Shaping a two-helix binder for Mini-ribonuclease 3

The site on this Mini-ribonuclease 3, from an Oscillospiraceae bacterium, posed a problem of mixed chemistry. Its largely helical surface sets aromatic and aliphatic side chains beside charged ones, so a partner has to cover the oily parts without stranding a charge away from water.

Target sequence: MAETNQYNSLSLAFLGDAVYSLMVRERLIKDSGLSAGRLHKMSVESVNAAAQSEAMHRILPLLTEEENDVFRRARNSHPHHVPKNQETGDYHYATALEALFGYLYLEKKYDRLNELFEVIYSQR

Starting binder, 82 residues: SEKRRRLEEVRREFRELAEFFAAEFRKYERSARELIPKADDPEDKEALEEFLRWIRKQFAKLFLLLIEVVEREEERILREDQ

In silico complex, binder last:
């Protein structure tokens, strides 16, 4: 019931997957005269787990205390499986990026979403 | 003609990309609909329903942008002999 912390990280990550994916696709279309095929390829390359993990690492120093709590909670969610080390790390950080973006969307912090997205996108 | 072939290629690429985005949207819509009845808090349920409406609006906007890309590509092809 603490209004900002009642969402589980899985639900936030689902919302954030959609929010982030749309922000990437919209930005690529607006910024490029690329063909549909190239837009598809660049979209996939920008939203895979490795790309999202790198993006999360890039914004990590910019997070507020509240945002960092969301990040840690999402990163620490555990599957019971035996993951590969590198893929496991990327998966957790990608999930945290998605949860953070989902959280900021639900809190209606759209300017903050754009601010963090600009840091991610401009470093590409 | 060669212009007709190139125009058909642009339209096919647009169709494939549009179908890809539509499939992704349907995935998000389906997942949201599965989560809504599981939300215990009425505020969370309303937030998910608002999210579903927001996602639909954003997908429609994305489609309009894709149409603009296709139209620009078609105009470019038609102008090349001038």
């Amino acid at each position: 019931m603490a209004e900002t912390n009642q969402y589980n990280s899985l639900s936030l990550a689902f919302l954030g997957d959609a929010v982030y994916s749309l922000m990437v696709r919209e930005r690529l279309i607006k910024d490029s005269g690329l063909s549909a095929g190239r837009l598809h390829k660049m979209s996939v390359e920008s939203v895979n787990a490795a790309a999202q993990s790198e993006a999360m690492h890039r914004i990590l120093p910019l997070l507020t205390e509240e945002e960092n709590d969301v990040f840690r909670r999402a990163r620490n969610s555990h599957p019971h499986h035996v993951p590969k080390n590198q893929e496991t790390g990327d998966y957790h950080y990608a999930t945290a990026l998605e949860a953070l973006f989902g959280y900021l969307y639900l809190e209606k912090k759209y300017d903050r979403l754009n601010e963090l997205f600009e840091v991610i996108y401009s470093q590409r | 003609s060669e212009k007709r072939r190139r125009l058909e290629e642009v339209r096919r690429e647009f169709r494939e990309l549009a179908e890809f985005f539509a499939a992704e949207f349907r995935k998000y819509e389906r997942s949201a609909r599965e989560l809504i009845p599981k939300a215990d808090d009425p505020e969370d349920k309303e937030a998910l329903e608002e999210f579903l409406r927001w996602i639909r609006k954003q997908f429609a906007k994305l489609f309009l942008l894709l149409i603009e890309v296709v139209e620009r590509e078609e105009e470019r092809i038609l102008r090349e002999d001038q």

Nothing was measured in a laboratory: all structures were computed, and each effect was judged from the predicted interface. Every design was made from the best one so far, called the reference, and compared with it.

Carrying A32Y and D44F, the binder was predicted to interact far more weakly than the reference. Its A32, on helix 1, had rested against target F14, while D44, on helix 2, only grazed target Q6. Tyrosine may have been too large for the alanine's space, but no reliable pose emerged and neither replacement could be singled out.

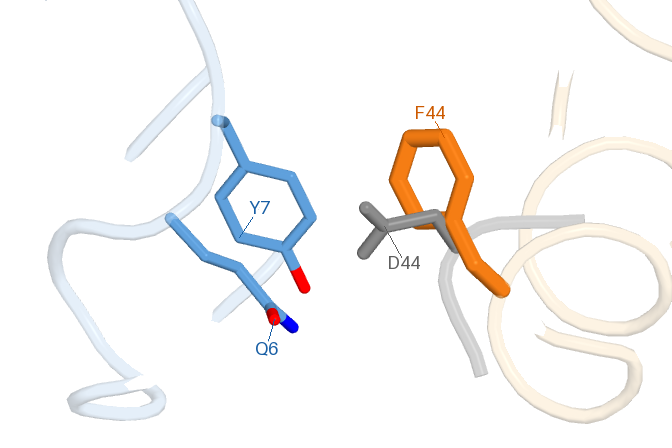
D44F near target Q6 and Y7, overlaid on the reference pose, with the old side chain gray, the new one orange and target residues blue. Dashes in these pictures mark polar contacts in a single prediction; a bond that most other predictions lack is treated as absent in the text.

With L65F and V69Y, modelled binding dropped sharply. On helix 2, L65 had lain against target E26, and V69 had brushed target I29 and L34. Two added rings could have crowded this end of the interface, though the model gave no trustworthy arrangement to check.

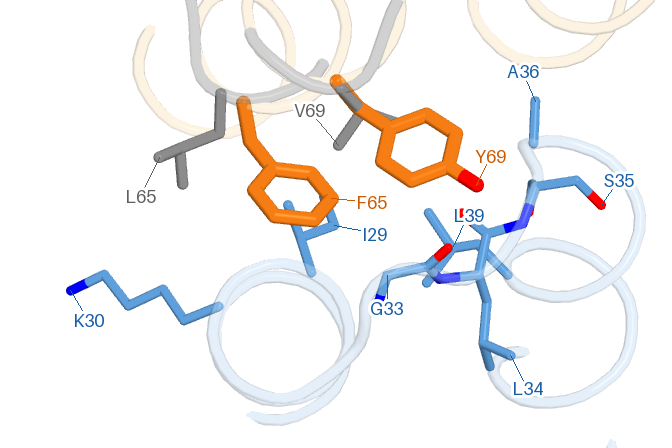
L65F and V69Y overlaid on the reference pose, near target I29, K30 and L34.

The L35V variant's computed affinity was far lower. The binder's L35 had packed against target F14 from helix 1, and the variant could not be placed with confidence. Valine is shorter and branches closer to the backbone, so it may have failed to reach the ring.

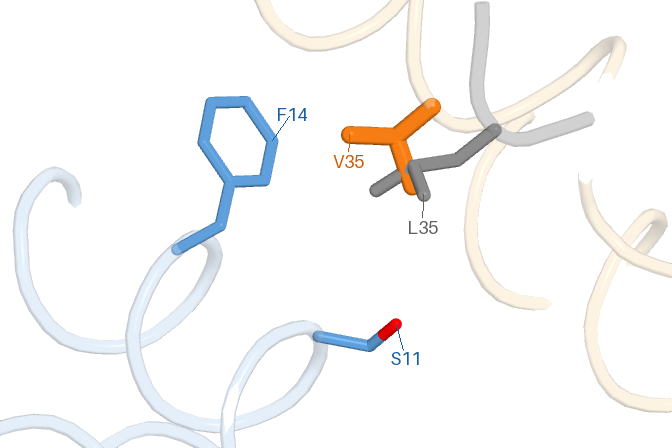
L35V beside target S11 and F14.

After D44G, predicted affinity worsened greatly, and the binding pose became uncertain. The aspartate's faint contact with target Q6 hardly explains this. Glycine's flexibility might have unsettled helix 2.

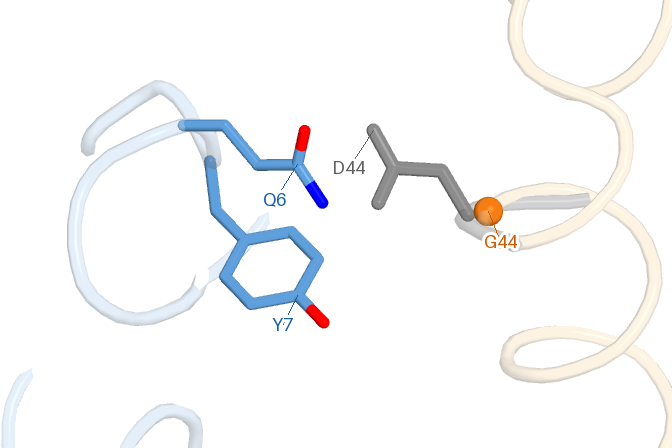
D44G overlaid on the reference pose, near target Q6 and Y7.

Given F21D and E50Q, the binder was expected to bind far better. On helix 1, F21 had leaned on target R25, and aspartate now formed a salt bridge with that arginine. On helix 2, Q50 gave up the glutamate's salt bridge to target K108 and only skimmed that lysine and target Y105.

Elsewhere, binder E13 gained a hydrogen bond to the backbone of target A36, binder F20 reached target R25, and binder L62 exchanged target I29 for E26. Pairing the arginine with an opposite charge is a plausible source of the gain, but neither replacement was tested alone. Both were kept in the new reference.

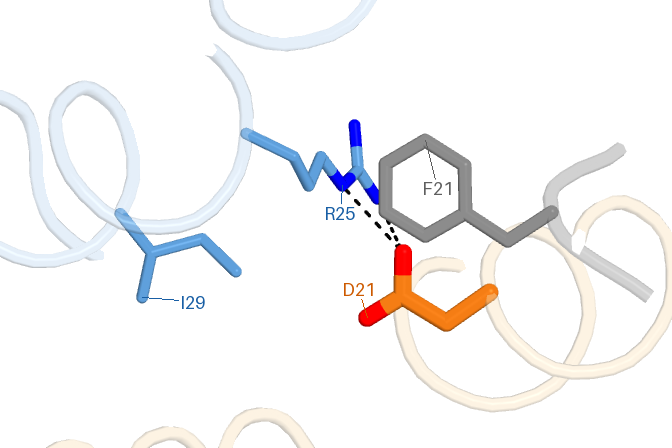
F21D with target R25 and I29.

Carrying F59Y, the binder formed a stronger modelled interaction. Both rings packed against target L22 from helix 2, and the salt bridge between binder K61 and target E26 disappeared. The added hydroxyl had no evident target partner, so the contacts leave the gain unexplained. Y59 was carried forward.

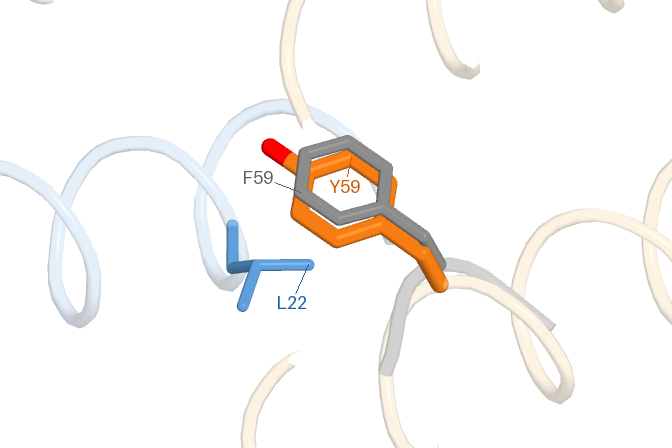
F59Y beside target L22.

With V69S, predicted binding held about steady. Serine still touched target L34 as valine had, although binder L65 lost contact with target I29. This position apparently did not require a hydrophobic side chain. The reference kept valine.

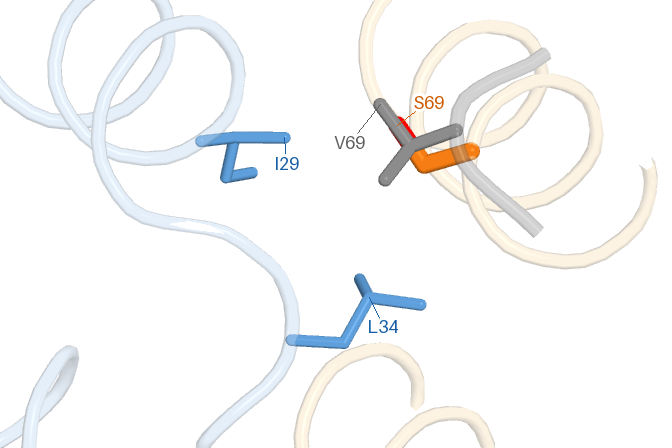
V69S near target I29 and L34.

The L48Y variant's affinity was computed to be lower. On helix 2, leucine had packed against target L10, whereas tyrosine lay against target L15 and hydrogen bonded to target S11. A new hydrogen bond must repay the cost of shedding water, and this one may not have made up for the lost leucine packing.

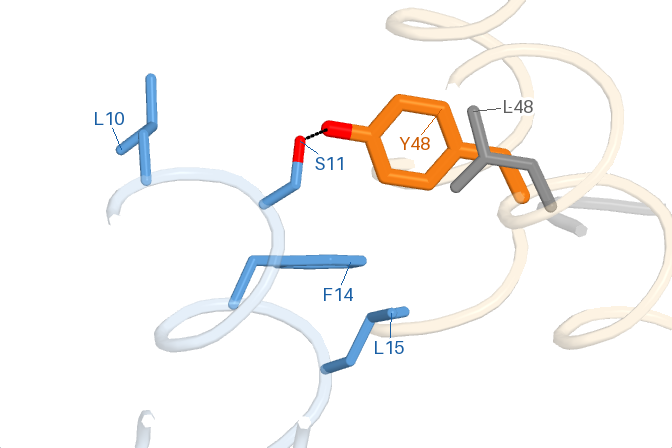
L48Y among target L10, S11, F14 and L15.

After L35F, modelled affinity worsened greatly. Phenylalanine still met target F14, so the contact alone does not account for the loss. Since the smaller valine had also fared badly, the position probably depended on leucine's particular size and shape.

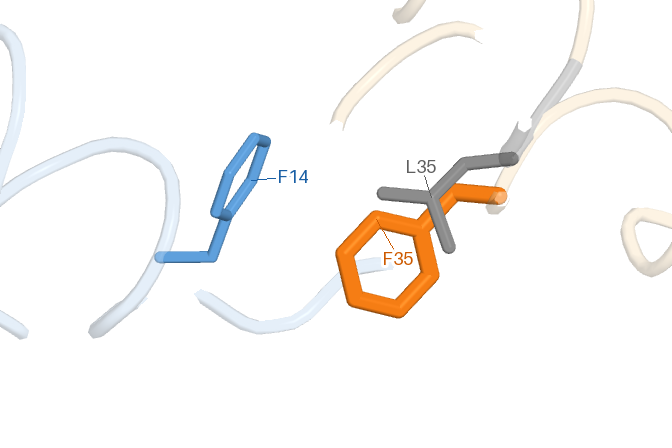
L35F beside target F14.

Given D44P and F51Y, the binder was expected to bind worse. P44 lost the aspartate's light touch on target Q6 and Y7. On helix 2, F51 had nestled among target F14, L15, A18 and Y105, but tyrosine retained only F14 and L15. A hydroxyl may suit that oily pocket poorly, and proline can disturb a helix, so either could have been responsible.

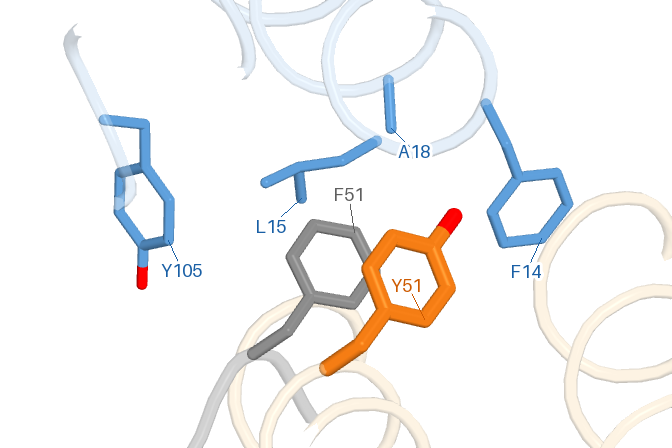
F51Y among target F14, L15, A18 and Y105.

Carrying E13M and Y28N, the binder had a far weaker predicted interaction. On helix 1, methionine kept the glutamate's contact with target L34 but lost target S35 and the hydrogen bond to target A36. Y28 had covered target F14, D17 and A18 and hydrogen bonded to D17, while the shorter asparagine only grazed F14 and A18. Removing the ring plausibly left a gap, although the two effects were not separated.

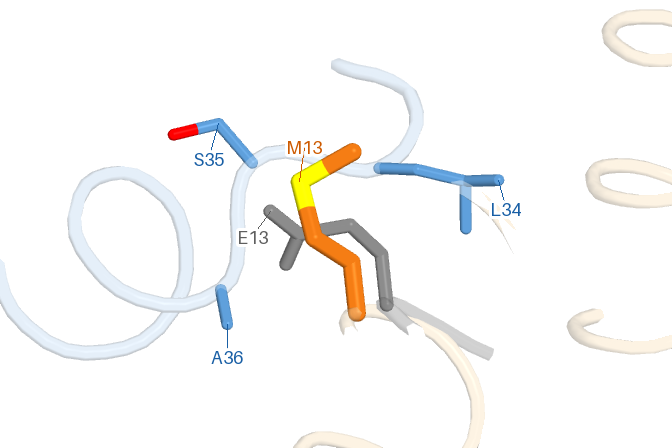
E13M near target L34, S35 and A36.

With V69M, computed binding stayed about level. Methionine reached beyond target L34 to I29 and G33, yet the wider contact brought no clear benefit. As with serine, this suggested a tolerant position at the rim, and valine remained.

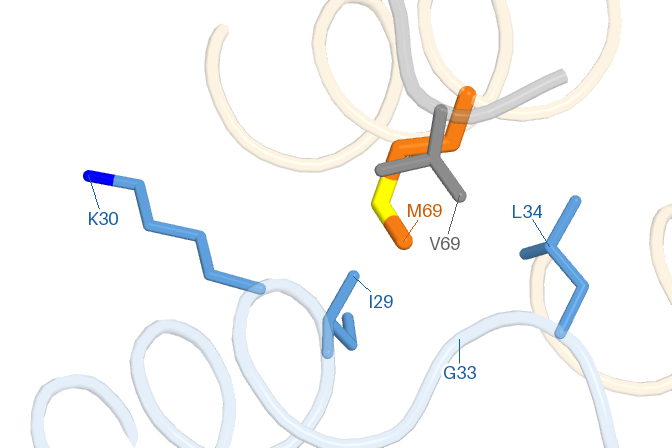
V69M near target I29, K30, G33 and L34.

The variant with I55T and L66I had about the same predicted affinity as the reference. On helix 2, threonine gave up the faint contact of I55 with target A18 and L22, and I66 packed against target I29 as leucine had. Little contact changed hands, which fits the result. Neither was kept.

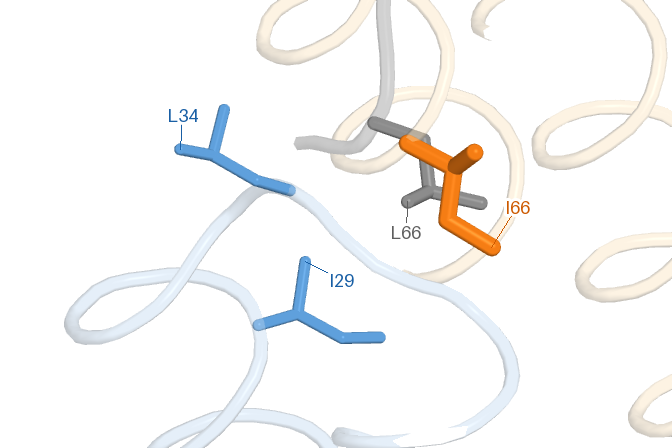
L66I near target I29 and L34.

After D44E, modelled affinity was roughly maintained. Glutamate preserved the charge but found no lasting partner on the target. Binder Y28 gained a hydrogen bond to target S21, while binder E13 lost its bond to target A36. The reference was unchanged.

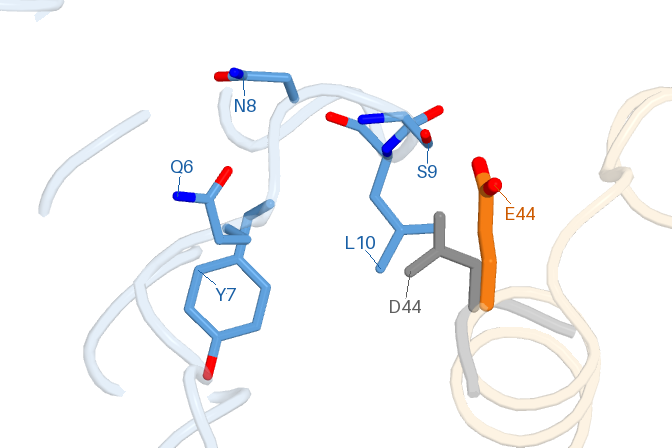
D44E near the target stretch from Q6 to L10.

Given D44W, the binder was expected to bind better. Where aspartate had only skimmed target Q6 and Y7, tryptophan packed against target Y7, S11 and L15. Binder L48 also gained contact with target F14, and binder Y28 hydrogen bonded to target S21, a bond that had brought no net gain with D44E.

The broad indole ring probably covered surface that aspartate, glutamate, glycine and proline could not. Phenylalanine had appeared here only alongside A32Y, on an earlier reference, so it offered no fair test of an aromatic ring. W44 joined the reference.

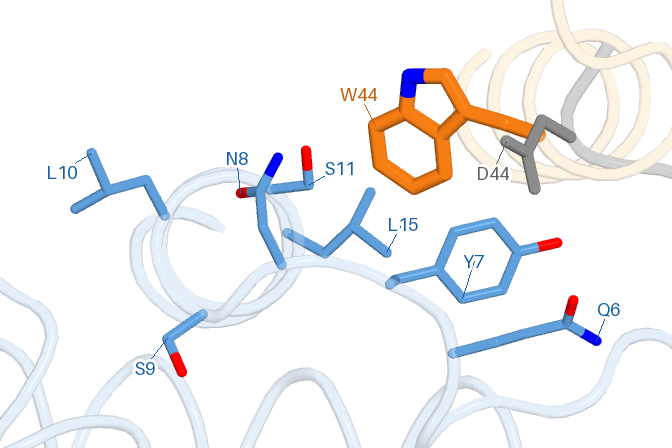
D44W with target residues including Y7, S11 and L15.

Carrying E13D, the binder formed a predicted interaction that roughly matched the reference. The shorter acid still lay against target S35 and A36 but lost the hydrogen bond to the A36 backbone, suggesting that this bond contributed little. Glutamate stayed.

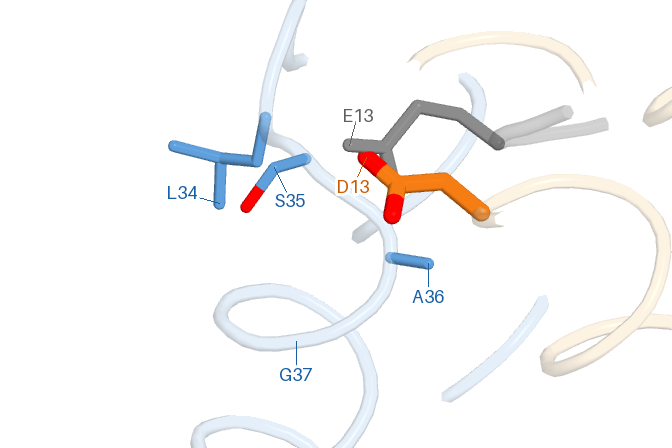
E13D near target L34, S35, A36 and G37.

With K38E, computed binding held about steady. Neither side chain made a lasting target contact from this helix 1 position, which likely explains why reversing the charge mattered so little. Lysine was retained.

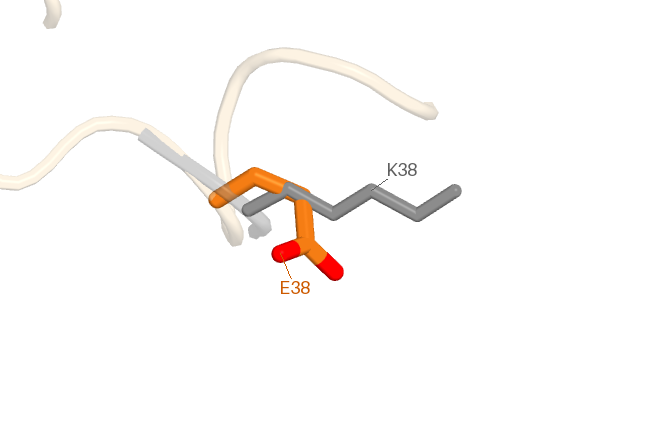
K38E, with no target residue close enough to be drawn.

The best design overall combined F21D, E50Q, F59Y and D44W. It had a confidently modelled interface and was predicted to bind far better than the starting binder.

Final sequence: SEKRRRLEEVRREFRELAEFDAAEFRKYERSARELIPKADDPEWKEALEQFLRWIRKQYAKLFLLLIEVVEREEERILREDQ

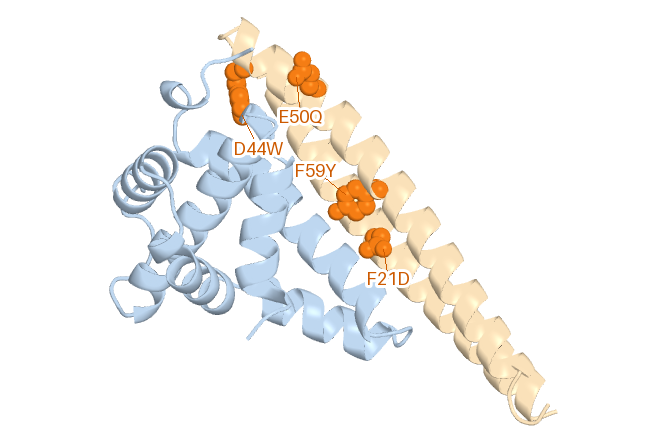
The final complex, with the target pale blue, the binder pale orange and side chains that differ from the start as orange spheres.

For this target, the predictions favored closely fitted hydrophobic packing with selected polar partners. Around target F14 and L15, that meant leucine at binder positions 35 and 48, and tryptophan at 44 reaching to target Y7. Near target L22, they preferred tyrosine to phenylalanine at binder position 59. They also favored aspartate at 21, facing target R25, together with glutamine at 50.

Binder F51 in its oily pocket and Y28, bonded to target D17 and S21, looked worth preserving, though each was replaced only as part of a pair. Binder W54, L62 and L65 extended the packing along the target helix from V19 to K30, with W54 and L62 never varied.

The predictions argued against valine or phenylalanine at binder position 35, tyrosine at 48 and glycine at 44, and against adding rings together at 32 and 44 or at 65 and 69. Position 38 accepted a reversed charge, 13 a shorter acid, and 69 serine or methionine, all without a clear predicted gain.